User: An isoleucine on a strand of my target, a DUF6578 domain-containing protein from Micropruina sp., sits among several of my nanobody's side chains. What surrounds it?

The target is MTVEIVVGGWEHECCGPEIRLNDIVRWDVRAGADGVRHATHHQVEDVSGTVRGRVAELALLDQATGGRIPIDRVPSGGALVGNQAADDPMVTRLDTGETVRLSGAAQFLVCVQPG

The starting nanobody is EVQLLESGGGLVQAGDSLRLSCAASGRTSRIAIMGWFRQAPGKEREFVAAIEWGEDISYYADSVKGRFTISRDNAKNTVYLQMNSLKPEDTAIYYCAAAEPGGVFSASSRRGYNYWGQGTQVTVSS

Predicted complex (target, then binder):
Amino acid sequence: MTVEIVVGGWEHECCGPEIRLNDIVRWDVRAGADGVRHATHHQVEDVSGTVRGRVAELALLDQATGGRIPIDRVPSGGALVGNQAADDPMVTRLDTGETVRLSGAAQFLVCVQPG
Amino acid sequence: EVQLLESGGGLVQAGDSLRLSCAASGRTSRIAIMGWFRQAPGKEREFVAAIEWGEDISYYADSVKGRFTISRDNAKNTVYLQMNSLKPEDTAIYYCAAAEPGGVFSASSRRGYNYWGQGTQVTVSS
Repeated sequence: MTVEIVVGGWEHECCGPEIRLNDIVRWDVRAGADGVRHATHHQVEDVSGTVRGRVAELALLDQATGGRIPIDRVPSGGALVGNQAADDPMVTRLDTGETVRLSGAAQFLVCVQPG
Repeated sequence: EVQLLESGGGLVQAGDSLRLSCAASGRTSRIAIMGWFRQAPGKEREFVAAIEWGEDISYYADSVKGRFTISRDNAKNTVYLQMNSLKPEDTAIYYCAAAEPGGVFSASSRRGYNYWGQGTQVTVSS
């Protein structure tokens, strides 16, 4: 059973690392207004739990449709906003094989298999 | 400033065991995770194992699960890697690493770790 976590917004732009399939992670999460888990870099009072496991799926969220586009990696926040970063904002769509350049507006779904 | 010092490497035969140690010194109060990476000749540094300092939670690469055990002694600021049933493929320089992780941390990514030791050689002959 996987746990779905949203990654994006100002926290990812500020401080978010590159995320790859099969990464072994420990993430603090908060419940957003939508009830969906969001990764958070801030150890603040709104942290609702910690998710530990292996990244099993990555998707780019299409905010207009709610659709999910499977991708090979989530770029770091720095790469997405054009700051100094070791990685770049290019991702490969796994459904088409096409390479897409992403920006800081992008949001992602990360599916973590616990354990 | 944190310093990490590995020990316990050496030359052994396939099937043998070794125990690595890594002692942390300096400003260690913010360290929350310690672990081990390894680098074989011609390969990139890869994750082996990590342990949380505040909880009994350990992480392992698939290639070492069931053979390696990570443990810690908080009083000594030391982490250990017990390596059993060693294979020639385990030959590498083993690096101790430590992290002051934020809320979004990848235990398997070297980029998540703030401090690194100089490494200790493990050689497993067939």

Advisor: That is the target's Ile24, touched by the binder's Phe47, Tyr59 and Ser108. CDR3 pairs backbone to backbone with its strand, while CDR2 gathers around the target's Arg52. Every structure and outcome here is computed, and nothing is measured. Numbering runs sequentially along each chain, without an antibody scheme, and the reference is the best design so far.

User: True or false: S108R changes predicted binding very little.

Advisor: False; predicted binding deteriorates sharply. Ser108 in CDR3 rests against the target's Ile24 and hydrogen-bonds to its backbone. With arginine, no reliable pose emerges, perhaps because a long, charged chain cannot fit there.

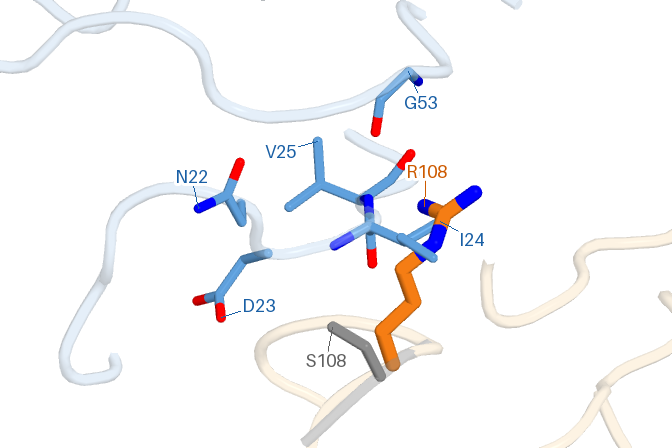
S108R overlaid on the reference pose near target Asp23 and Ile24, with the old side chain gray, the new one orange and target residues blue. Only one of the repeated predictions is pictured each time, with dashes for its possible hydrogen bonds; the description keeps to bonds found in a majority of the models.

User: I can only afford variants that improve predicted binding. Does A107H qualify?

Advisor: It doesn't; predicted binding drops steeply. Ala107 pairs its backbone with the target's Ile24, and the histidine variant cannot be placed confidently. A polar ring may disturb that pairing.

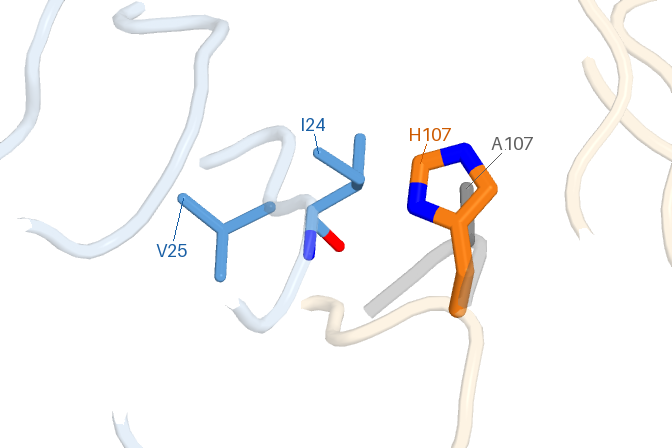
A107H beside target Ile24 and Val25.

User: Would E52Y be expected to raise or lower binding?

Advisor: Lower it, most likely. The binder's Glu52 forms a salt bridge with the target's Arg52. Tyrosine removes the negative charge, which plausibly explains why the pose becomes uncertain.

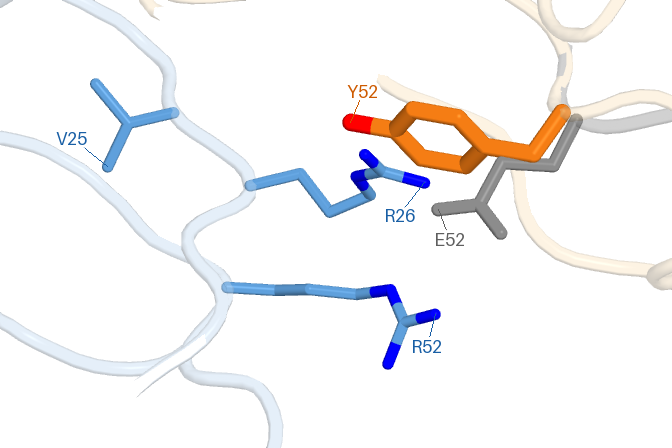
E52Y overlaid on the reference pose near target Arg26 and Arg52.

User: Is Y59N with S108R predicted to bind less well than the reference?

Advisor: Yes, far weaker binding is predicted. Tyr59 in CDR2 touches the target's Ile24 and hydrogen-bonds to Arg52; the variant has no dependable pose. S108R alone does similar damage, so asparagine's effect is unknown.

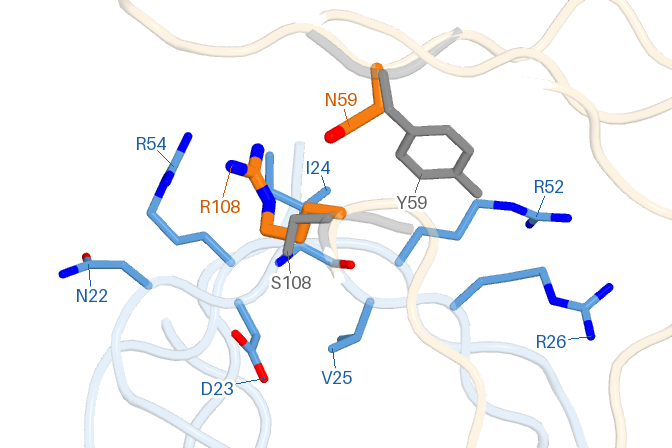
Y59N and S108R overlaid on the reference pose near target Ile24 and Arg52.

User: In what direction, if any, would V104I with F105M move binding?

Advisor: Downward, in the prediction. Val104 nestles among the target's Pro17, Trp27, Ala39 and His41, while Phe105 pairs its backbone with Arg26. The variant's placement is unclear, and either replacement could be responsible.

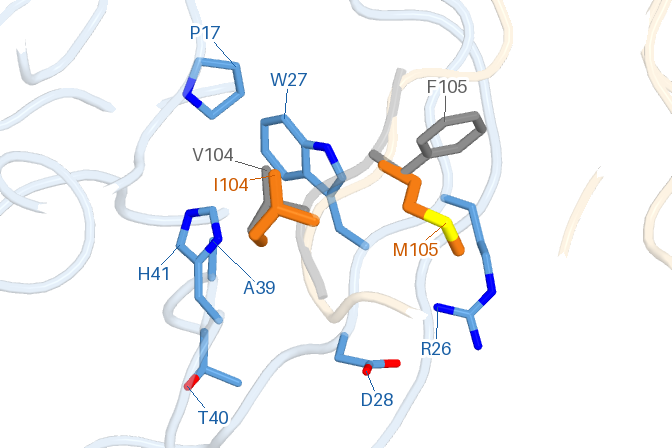
V104I and F105M near target Pro17, Arg26, Trp27 and His41.

User: True or false: R111K changes predicted binding very little.

Advisor: True, as modelled. Arg111 in CDR3 forms a salt bridge with the target's Glu18, whereas lysine only grazes Glu18 and Ala86. That bridge seems dispensable, and the reference stays.

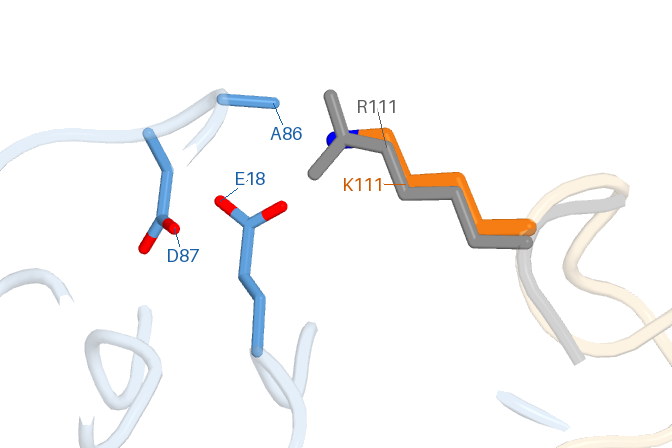
R111K near target Glu18 and Ala86.

User: Does G103S with S108R qualify as an improvement?

Advisor: It doesn't; predicted binding falls a long way. Gly103 pairs its backbone with the target's Asp28, but this variant yields no trustworthy complex. Losing the fit at Ser108 could explain everything, so serine at 103 cannot be judged.

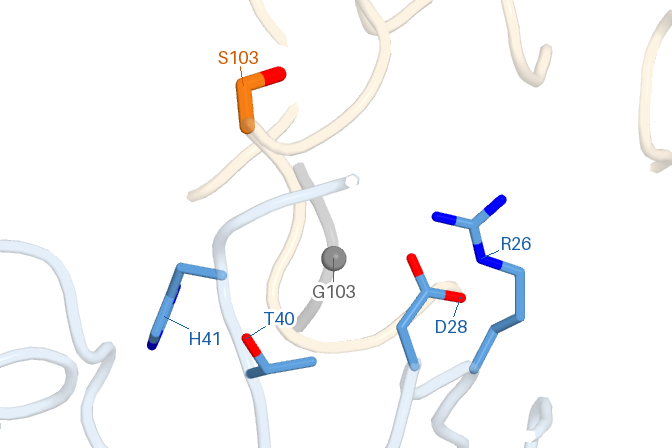
G103S overlaid on the reference pose near target Asp28 and His41.

User: Would G103H be expected to raise or lower binding?

Advisor: Raise it, most likely. Histidine keeps glycine's backbone bond to the target's Asp28, adds a side-chain hydrogen bond to it, and lies against His41 and Val44. The binder's Val104 also reaches Thr40, though Arg111 loses its salt bridge. The ring appears to fill unused space, and this becomes the reference.

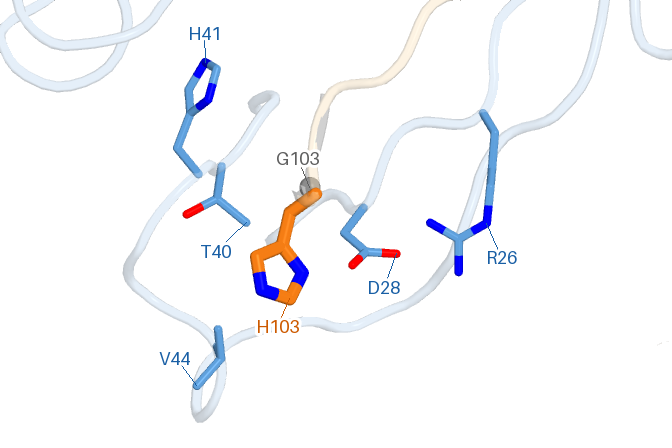
G103H among target Asp28, His41 and Val44.

User: Would Y59F with F105Y be expected to bind less well than the reference?

Advisor: Yes, much weaker binding is predicted, with no convincing pose. Position 59 loses the hydroxyl that bonds to the target's Arg52, while 105 gains one beside Arg26. The lost bond is a plausible cause, but this pair cannot establish it.

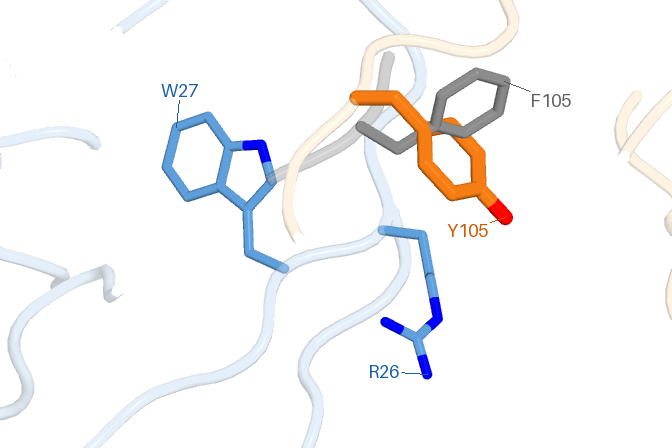
F105Y near target Arg26 and Trp27.

User: Which way, if any, would H103K move binding?

Advisor: Downward, by prediction. Lysine keeps the backbone pairing and forms a salt bridge with the target's Asp28, but trades Val44 for His42, and the binder's Val104 loses Ala39 and Thr40. Histidine's shape seems to matter more than a matching charge.

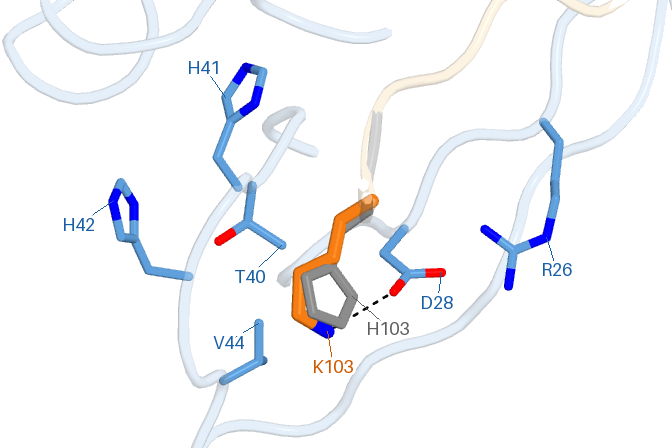
H103K near target Asp28, His41, His42 and Val44.

User: True or false: S106I changes predicted binding very little.

Advisor: False; predicted binding improves. Ser106 only brushes the target's strand, whereas isoleucine settles against Pro17, Ile19, Asp23 and Val25. The binder's Phe105 also gains a backbone hydrogen bond to Trp27. Covering this largely nonpolar patch probably helps, and the replacement joins His103 in the reference.

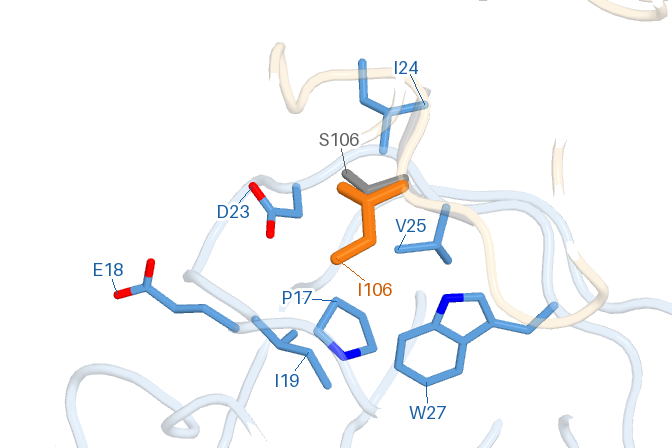
S106I among target Pro17, Ile19, Asp23 and Val25.

User: Does R111Y earn a place in my budget?

Advisor: It doesn't; predicted binding is flat. In this reference Arg111 merely skims the target's Ala86, and tyrosine makes no lasting contact, so little is lost or gained.

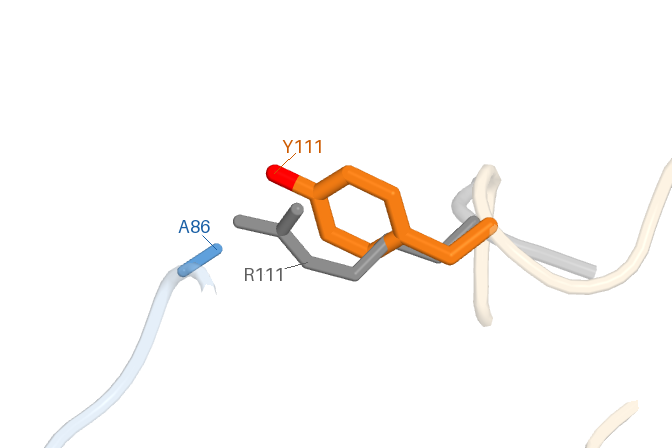
R111Y near target Ala86.

User: Would F105Y alone be expected to raise or lower binding?

Advisor: Lower it, most likely. Tyrosine keeps the backbone pairing with the target's Arg26 and leans on that residue, but the bond to Trp27 disappears. The binder's Phe47 also loses Ile24, and Val104 loses Ala39 and Thr40. The hydroxyl may shift how the loop sits.

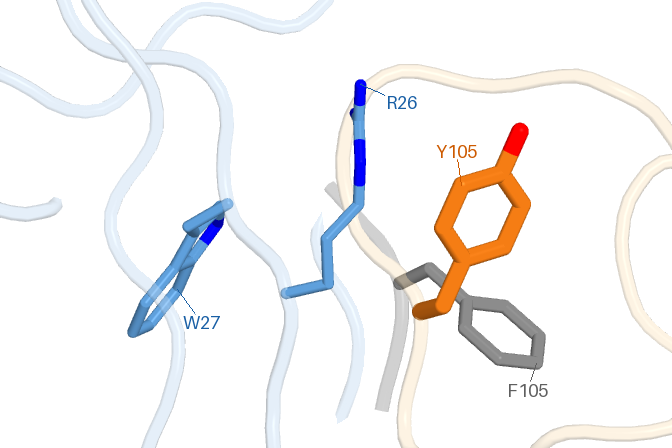
F105Y beside target Arg26 and Trp27.

User: Is S108N predicted to bind less well than the reference?

Advisor: No; better binding is predicted. Serine bonds to the backbone of the target's Ile24; asparagine reaches the backbone of both Asn22 and Ile24 and touches Asp23. The binder's His103 and Arg111 gain bonds to the backbone of His42 and Glu18, respectively, although Phe47 and Val104 lose some packing. A compact amide seems to fit where arginine does not, and it is carried forward.

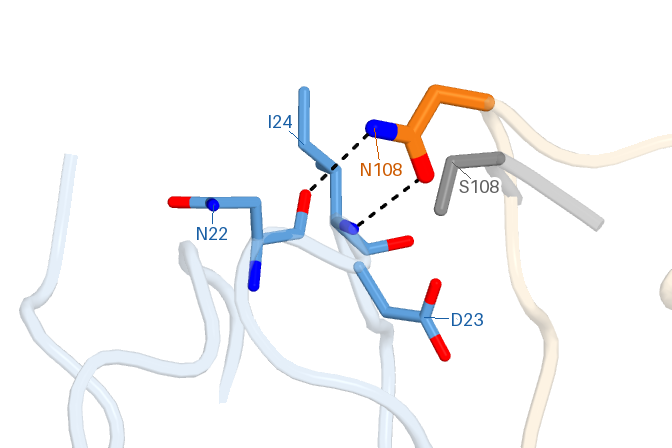
S108N beside target Asn22, Asp23 and Ile24.

User: In what direction, if any, would A99I with A107I move binding?

Advisor: Upward, as computed, and both are kept. Position 99 has no steady target contact before or after, and Ile107 pairs with and touches the target's Ile24 just as alanine does. The binder's Glu52 gains a salt bridge with Arg26, while His103 loses Val44 and its bond to His42. These contacts don't clearly explain the gain, and neither replacement can take sole credit.

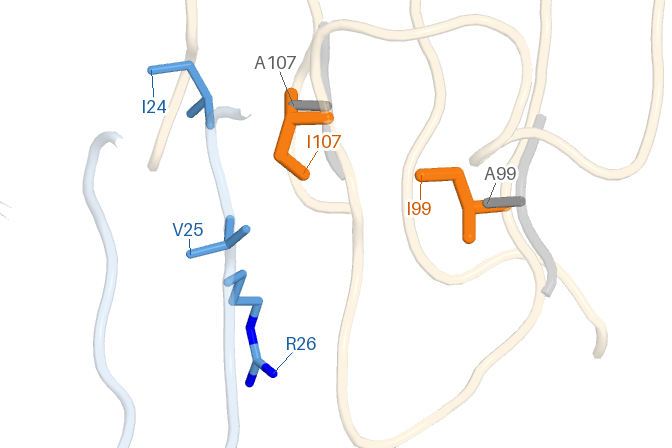
A99I and A107I, with target Ile24, Val25 and Arg26.

User: Which design comes out best, and what does this target want?

Advisor: The best carries A99I, G103H, S106I, A107I and S108N, with a confidently modelled interface and far better predicted binding than the start.

Its sequence is EVQLLESGGGLVQAGDSLRLSCAASGRTSRIAIMGWFRQAPGKEREFVAAIEWGEDISYYADSVKGRFTISRDNAKNTVYLQMNSLKPEDTAIYYCAAIEPGHVFIINSRRGYNYWGQGTQVTVSS

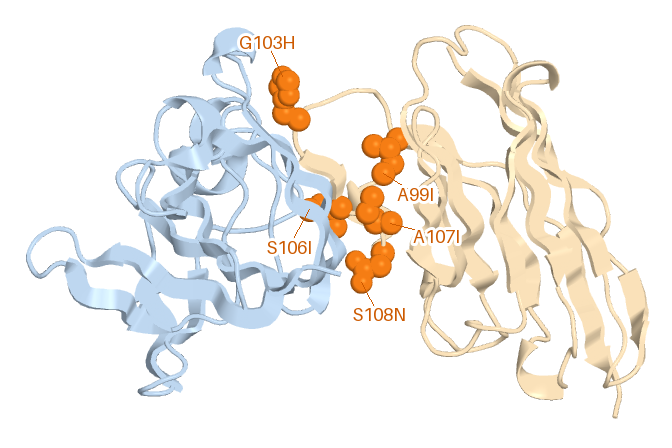
The final complex, with the target pale blue, the binder pale orange and side chains that differ from the start as orange spheres.

The predictions favor a CDR3 that pairs with the target's strand at Ile24, Arg26 and Asp28, with side chains fitted closely around it. On the binder, that means histidine at 103 beside Asp28, phenylalanine at 105, nonpolar isoleucine at 106 and a compact hydrogen-bonding asparagine at 108. Position 107 accepts alanine or, alongside Ile99, isoleucine. In CDR2, they favor an acid at 52 facing the target's arginines. Tyr59 and Val104 are worth keeping, though neither is replaced on its own, while 111 tolerates lysine or tyrosine. The predictions disfavor arginine at 108, histidine at 107, lysine at 103, and tyrosine at 52 or 105.